# Side-chain replacements in a minibinder against SixA

Our target is the phosphohistidine phosphatase SixA from Nitrospira sp.

Target sequence: MDCLFFRHGIAVERDTWTGEERRRPLTHKGRARTRQSGKGLLALRLTPTHILSSPLTRARQTAVILQALLEEPIAIRMTAALEPEADPQAICALLNTVPPDAFVWCIGHEPHLSATAGLLLTGTSCHGFALKKAGACLIHVDHRMRPGTGRLDWWLTASQLRALA

Starting minibinder: SVDEKEALELADKLMELAEEKLEEGDIRLAMLLARISIALDNAFNPDDDKDEAFDFFGGFDSEEDIQKLAEYGESFV

Backbone model:
């Protein structure tokens, strides 16, 4: 299984947002930059079979933008397992229910995505990895999504992805 | 004519509508609406790799809407 972990784009700042935290949306610049990162993924010929997203507005909007770049309509599955406070093992358990030959895009939040990546790569959740907004990493797992079973293929910022488009 | 504020407000409404259509299971309409929304965003925040005219005709029924997207912004964060 190949898993692409994508951090949501630039959202409205918390100190200026007056609504519910779960509904805090992407900025216009954040949506535009998310599109640019997504074009970088397509330049790498990275087309998913499955898209999973946190249901928080900023992640959902990110997933919608990425979906809109695809030729084929790939469904987006919303899951609490990608929410900021979720246990990293919850998304691993969910991914074990997906076909083993799938290529899955997972849209979520920091530090949850880096903790999940650290768990897969090293066997422990760690903070030595960091995704930038609209940045991504690609991890391969041959069998089950278990601690320490992942191989890191790459880790790129939004500006590095854009440069590939 | 439409100013930047009006164009970006329309982009917001189109993104919300795309999210609604996605929830309803109309993925192709959701994708179309999202493409129009990000086209409006990109008119004021253009791609660093591109100084090309945006292909807007795939997403709009009116050339008047296209003519409102005349400005560039600088690159991303």
């Amino acid at each position: 299984m190949d898993c692409l972990f994508f951090r949501h784009g630039i959202a409205v700042e918390r100190d200026t947002w007056t609504g519910e935290e779960r509904r805090r949306p992407l900025t216009h610049k954040g949506r535009a930059r998310t599109r640019q990162s997504g074009k970088g993924l397509l330049a790498l010929r990275l087309t998913p079979t499955h898209i999973l997203s946190s249901p928080l507005t900023r992640a959902r909007q990110t997933a919608v933008i990425l979906q809109a770049l695809l030729e084929e309509p790939i469904a987006i599955r919303m899951t609490a397992a990608l929410e900021p406070e979720a246990d990293p093992q919850a998304i691993c358990a969910l991914l074990n229910t997906v076909p083993p030959d799938a290529f899955v895009w997972c849209i979520g939040h920091e530090p949850h995505l880096s903790a999940t990546a650290g768990l897969l790569l090293t066997g422990t959740s760690c903070h030595g990895f960091a995704l930038k907004k609209a940045g991504a990493c690609l991890i391969h797992v041959d069998h089950r999504m278990r601690p320490g079973t992942g191989r890191l293929d790459w880790w790129l910022t939004a500006s590095q992805l854009r440069a590939l488009a | 004519s439409v100013d930047e504020k009006e164009a970006l407000e329309l982009a917001d409404k189109l993104m919300e509508l795309a999210e609604e259509k996605l929830e309803e299971g109309d993925i192709r309409l959701a994708m179309l609406l999202a493409r129009i929304s990000i086209a409006l965003d990109n008119a004021f925040n253009p791609d660093d790799d591109k100084d090309e005219a945006f292909d807007f005709f795939g997403g709009f029924d009116s050339e008047e809407d296209i003519q409102k997207l005349a400005e560039y912004g600088e690159s991303f964060v």

Every structure and outcome we discuss is computed rather than measured.

## E19W+R28Y+R35V

We begin with three charged binder residues. Glu19, in helix 1, forms a salt bridge with target Arg60 and hydrogen-bonds to Gln61. In helix 2, Arg28 rests against target Pro73, while the binder's Arg35 hydrogen-bonds to the backbone of target Ala68 and Leu70.

Predicted affinity stands far below that of the starting design, which remains the parent, the design we build on. No reliable binding arrangement emerges. Losing those polar links probably hurts, but we cannot single out one replacement.

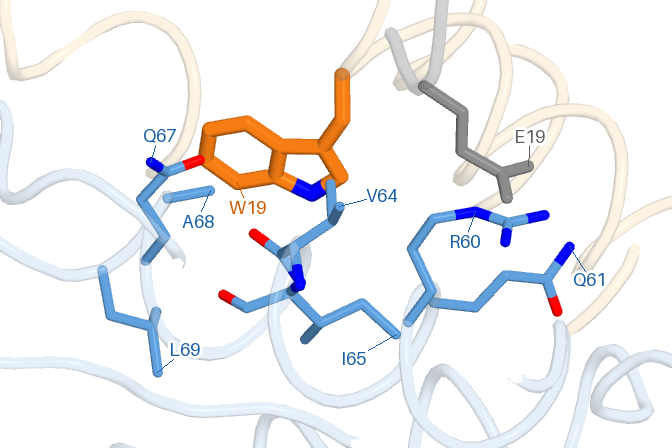
E19W laid onto the parent's pose, with the old side chain gray, the new one orange and target residues, including Arg60 and Gln61, blue. Only one of the repeated predictions is pictured each time, with dashes for its possible hydrogen bonds; a bond that most other predictions lack is treated as absent in the text.

## A11Q+S37D+F76H

Binder Ala11 in helix 1 and Ser37 in helix 2 only graze target Arg31, and Phe76 in helix 4 has no lasting contact.

In this variant, predicted binding is roughly preserved, and we keep the parent. Gln11 makes a backbone hydrogen bond with target Arg31, and Asp37 a salt bridge. However, the binder shifts and its Asp41 leaves target His28, so gains and losses may cancel.

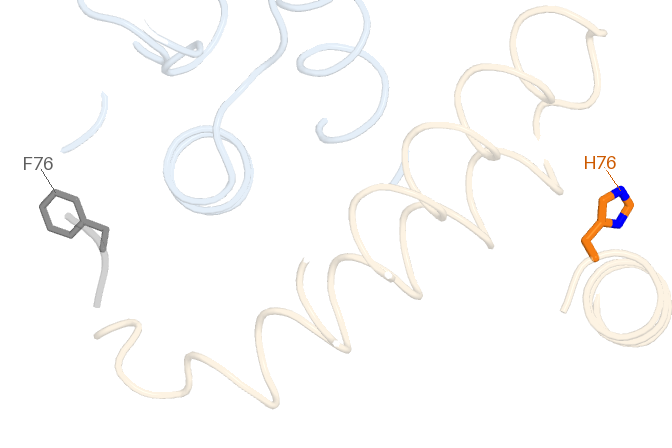
F76H, with the parent laid onto the new pose and no target residue close enough to draw.

## R28P+S37A+V77A

Here we replace binder Arg28, against target Pro73, Ser37, near target Arg31, and Val77, at the chain's end, outside the interface.

These replacements leave predicted affinity about as it is, so the parent stays. None of the new residues holds a contact, suggesting that Arg28's touch on the target is dispensable.

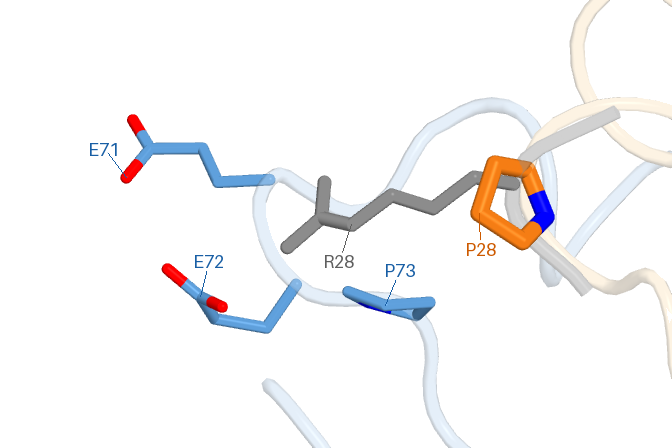
R28P beside target Glu71, Glu72 and Pro73.

## S75E+V77W

Neither binder Ser75, in helix 4, nor the terminal Val77 engages the target.

The modelled interface is plausibly as stable as before, and the parent is retained. The binder shifts, but both new side chains remain without partners, which probably explains the indifference.

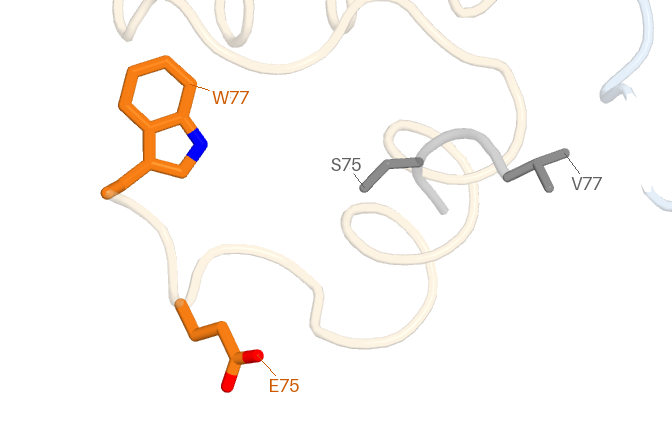
S75E+V77W, with the parent laid onto the new pose and no target residue within drawing range.

## N45D

Asn45, in the binder loop after helix 2, brushes target His28 and Lys29.

Versus the parent, N45D is predicted to bind about equally well, and we set it aside. Aspartate merely skims target Ala32, so its charge apparently finds no partner in this structure.

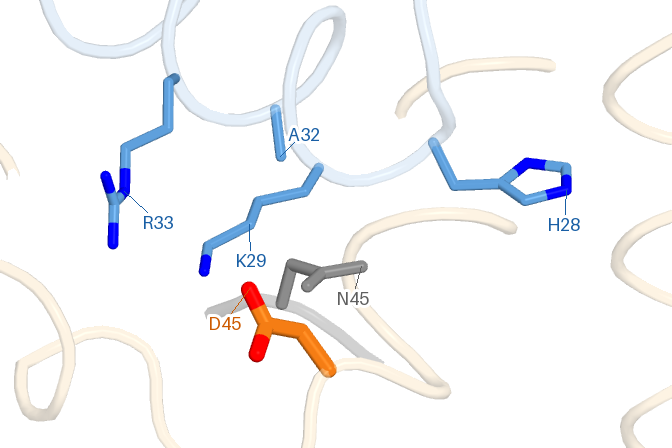
N45D with target His28, Lys29, Ala32 and Arg33.

## D12H+M31W

Binder Asp12, in helix 1, hydrogen-bonds to target His28 and pairs with Arg31. Met31, in helix 2, lies against target Gln67, Ala68 and Pro73.

Under these replacements, predicted binding is far worse, and the parent stands. The variant has no dependable placement. Histidine removes a negative charge and tryptophan may crowd the methionine's site, and either could be responsible.

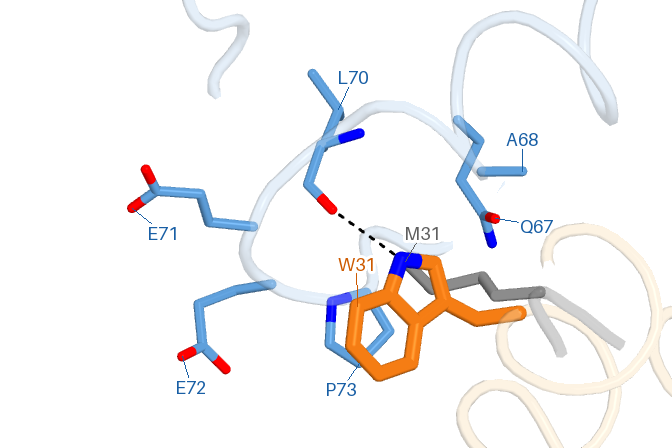
M31W among target Gln67, Ala68 and Pro73.

## A11H+R28Q

We return to binder Ala11, at the edge of target Arg31, and Arg28, against target Pro73.

Computed affinity falls far below the parent's, so neither replacement is kept. With no trustworthy complex, contacts cannot explain this. Both positions accept other residues in earlier variants, so perhaps histidine's rigid ring fits poorly near target Arg31, though that is not tested alone.

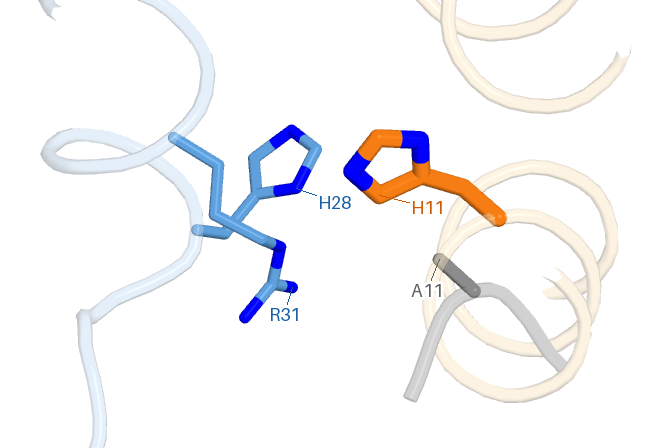
A11H near target His28 and Arg31.

## L8V+S75T

Binder Leu8, in helix 1, leans on target His28, while Ser75 lies off the interface.

This variant shows diminished predicted binding, and we stay with the parent. Valine still reaches His28, but the binder shifts, and Thr75 has no steady partner. The shorter, branched valine may cover the histidine ring less well.

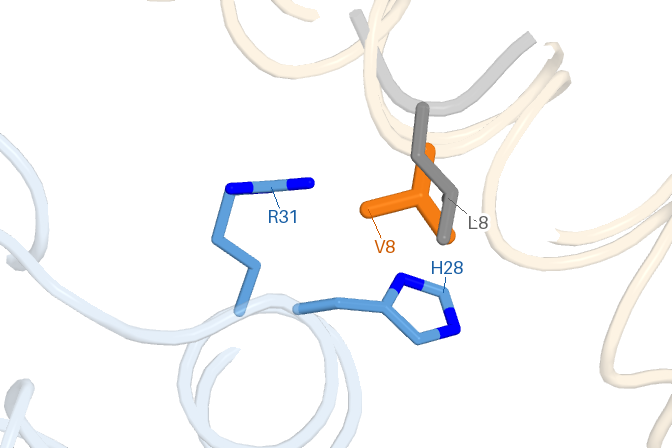
L8V next to target His28 and Arg31.

## N42I

Binder Asn42, in helix 2, makes only glancing contact with target Ala32 and Arg35.

Note that N42I greatly improves predicted affinity, and this variant becomes the parent. Isoleucine settles against both residues, probably because its hydrocarbon suits alanine's methyl group and arginine's aliphatic stem. The binder also shifts, gaining salt bridges from Asp47 to target Lys29 and from Glu52 to target Lys39.

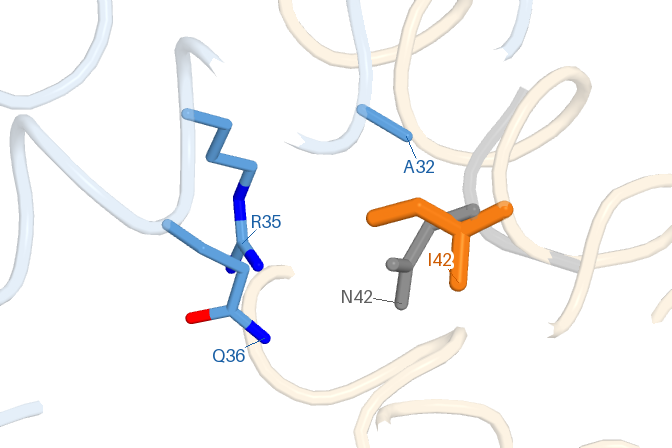
N42I with target Ala32, Arg35 and Gln36.

## L22S+D48F+F56W

Binder Leu22, in helix 1, touches target Ile76. In the binder's loops, Asp48 has no regular partner and Phe56 rests on target Arg35.

The modelled interface is plausibly more stable, and all three replacements enter the parent. Ser22 hydrogen-bonds to target Gln67, Phe48 covers target Ala32 and Arg33, and Trp56 spans target Arg35 and Leu69. Binder Asp55 gains a salt bridge to target Arg35, while Glu52 loses its own to Lys39. Broader packing may help, but the contributions cannot be separated.

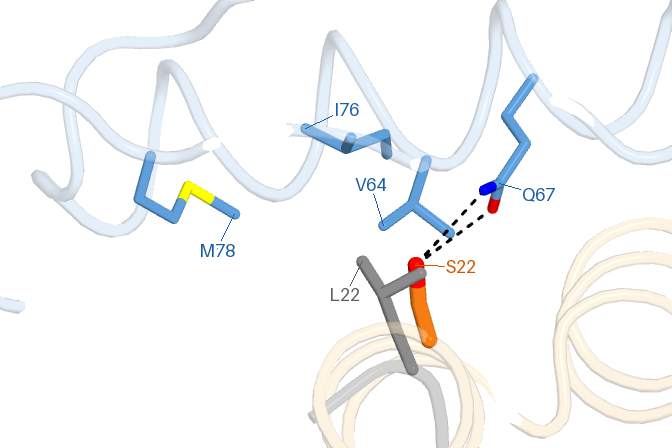
L22S near target Val64, Gln67, Ile76 and Met78.

## A34Y

Binder Ala34, in helix 2, sits just within reach of target Val64 and Ala68.

Compared with the parent, A34Y is expected to bind far worse, and we discard it. No convincing complex forms. The likely reason is space: a light contact can mark a gap that holds a methyl group but not an aromatic ring.

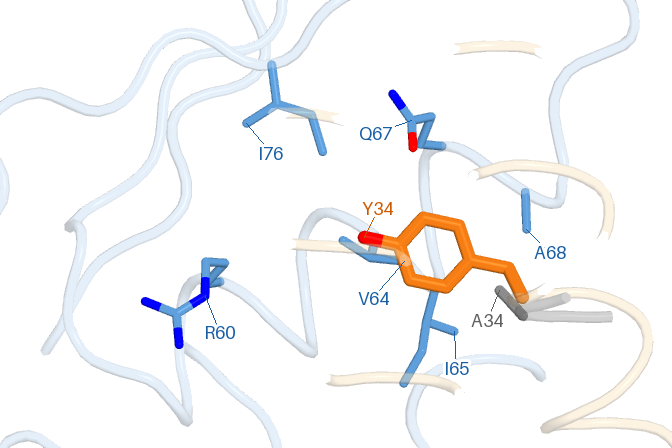
A34Y laid onto the parent's pose, near target Val64, Ile65 and Ala68.

## R28K

In this parent, binder Arg28 touches target Pro73 and forms a salt bridge with Glu72.

Under R28K, predicted binding is essentially unaffected, so arginine stays. Lysine keeps the proline contact without the salt bridge, suggesting that this charge pair adds little.

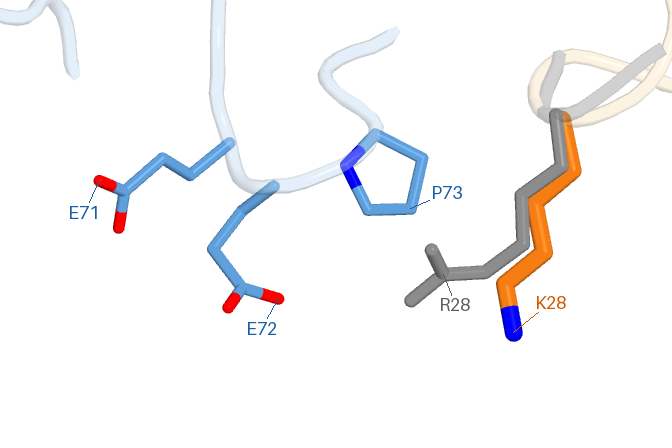
R28K beside target Glu71, Glu72 and Pro73.

## N45D+F48L

In the binder loop after helix 2, Asn45 grazes target Lys29, and Phe48 lies over target Ala32 and Arg33.

Predicted affinity stands above the parent's, and we carry both replacements forward. Asp45 forms a salt bridge with target Arg33, Leu48 makes only light contact, and binder Asp47 releases target Lys29. Since N45D alone is neutral in the starting design, any benefit from it probably depends on its surroundings, perhaps the smaller neighbour or the shifted binder.

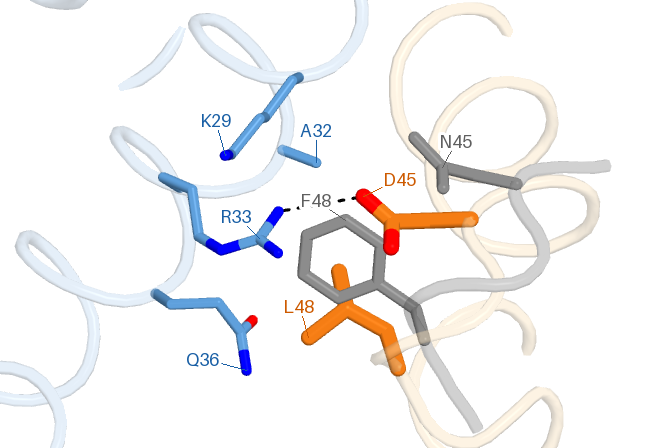
N45D+F48L with target Lys29, Ala32, Arg33 and Gln36.

## S37W+D45Q+E52Y

Binder Ser37 skims target Arg31, and Asp45 pairs with target Arg33. Glu52, in helix 3, holds target Arg35 through a salt bridge and a backbone hydrogen bond, and also hydrogen-bonds to Gln36.

In this variant, predicted binding is sharply diminished, and the parent remains. We get no reliable pose. Removing acids from a basic surface could be responsible, as could the bulk of tryptophan.

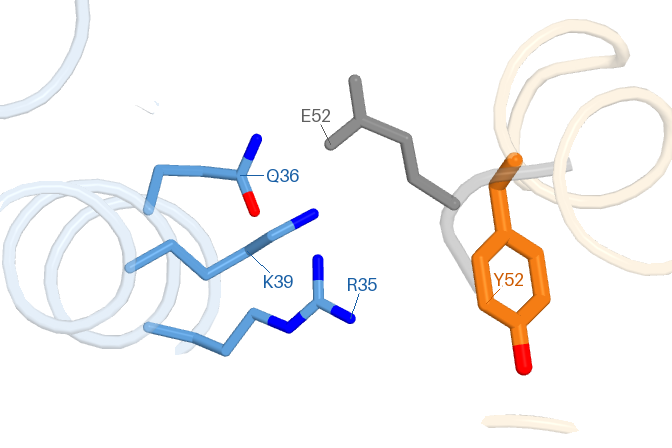
E52Y laid onto the parent's pose, beside target Arg35, Gln36 and Lys39.

## M31Y+D41Y+I42D

All three positions lie in binder helix 2. Met31 meets target Gln67, Ala68 and Pro73, Asp41 bonds with target His28 and Arg31, and Ile42 covers target Ala32 and Arg35.

Together, these replacements greatly weaken predicted affinity, and none is kept. The binder shifts: Tyr31 adds hydrogen bonds to the target backbone, Tyr41 moves to target Arg35, and Asp42 pairs with target Lys39. These contacts apparently cannot repay the loss of Asp41's polar links, Ile42's packing and Ser22's hydrogen bond.

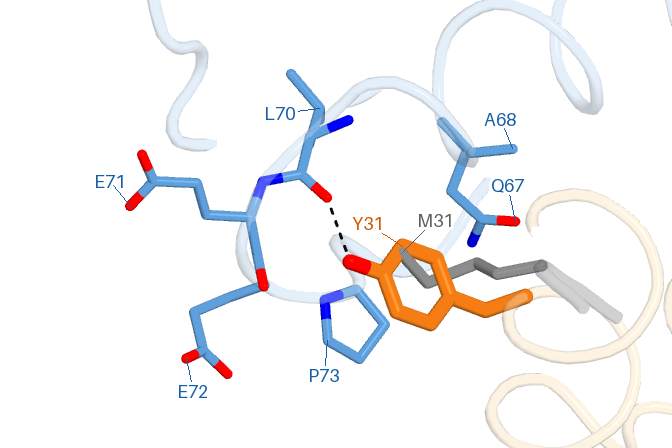
M31Y among target Gln67, Ala68, Leu70, Glu71 and Pro73.

## M15L+I27F+D41A

Binder Met15, in helix 1, nestles among target Arg31, Gln61 and Ile65. In helix 2, Ile27 touches target Gln67, Pro73 and Ala75, and Asp41 holds target His28 and Arg31.

The computed interface is plausibly less stable, so the parent is unchanged. Leu15 loses target Ile65, Phe27 loses Gln67, and Ala41 retains only packing against His28. Both looser packing and the missing charge may contribute.

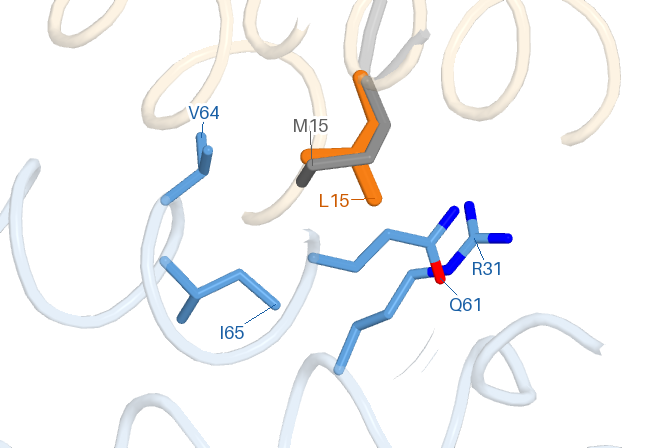
M15L with target Arg31, Gln61, Val64 and Ile65.

## M15Y+M31L

Now we replace binder Met15, against target Arg31, Gln61 and Ile65, together with Met31, against target Gln67, Ala68 and Pro73.

Versus the parent, this variant is predicted to bind far worse, and we leave it behind. Its placement is too uncertain to read contacts. Slender, flexible methionine may fit these sites better than a ring or a branch does, although neither position is tested alone.

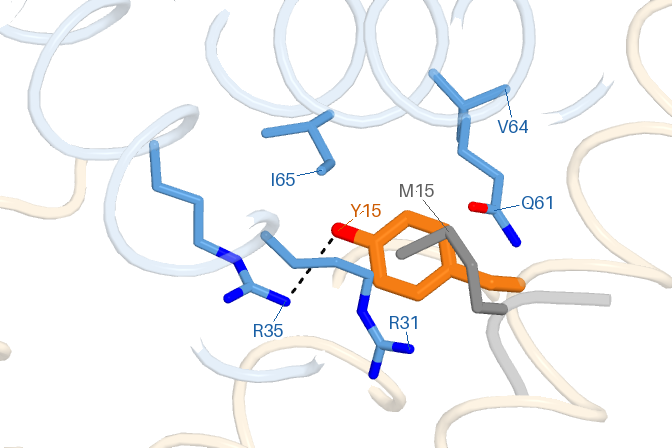
M15Y near target Arg31, Arg35, Gln61 and Ile65.

## What SixA wants from a binder

The best design overall carries L22S+N42I+N45D+D48L+F56W. It is predicted to bind far better than the start, with a confidently modelled interface.

Final sequence: SVDEKEALELADKLMELAEEKSEEGDIRLAMLLARISIALDIAFDPDLDKDEAFDWFGGFDSEEDIQKLAEYGESFV

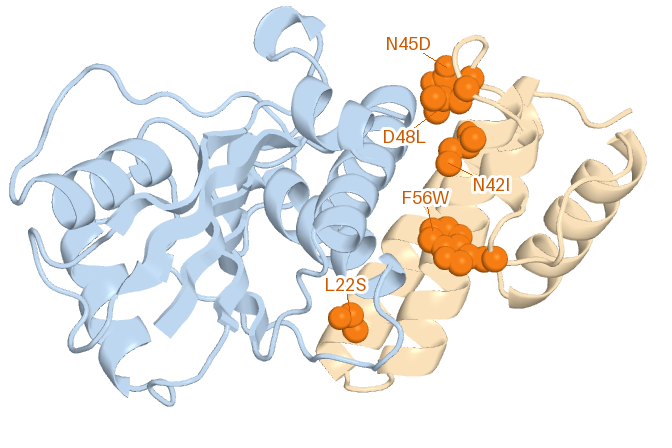
The final complex, with the target pale blue, the binder pale orange and side chains that differ from the start as orange spheres.

The predictions favor a hydrophobic side chain at binder position 42, against target Ala32 and Arg35, and isoleucine there is the one gain we can assign to a single replacement. Binder Leu8, Met15, Ile27, Met31, Ile38 and Trp56 supply further nonpolar packing.

They also favor acids facing the target's basic residues: Asp12 and Asp41 at Arg31, Glu19 at Arg60, Asp45 and Asp47 at Arg33, and Glu52 and Asp55 at Arg35. Binder Ser22 adds a hydrogen bond to target Gln67, and the binder's own Arg35 bonds to the target backbone. Support for these choices comes from modelled contacts and combined replacements, so their individual weights are uncertain.

The predictions argue against bulk at binder position 34 and, less directly, against replacing the interface acids or methionines, or shortening Leu8. Position 28 tolerates lysine, and the replacements at positions 75 to 77 appear to offer little.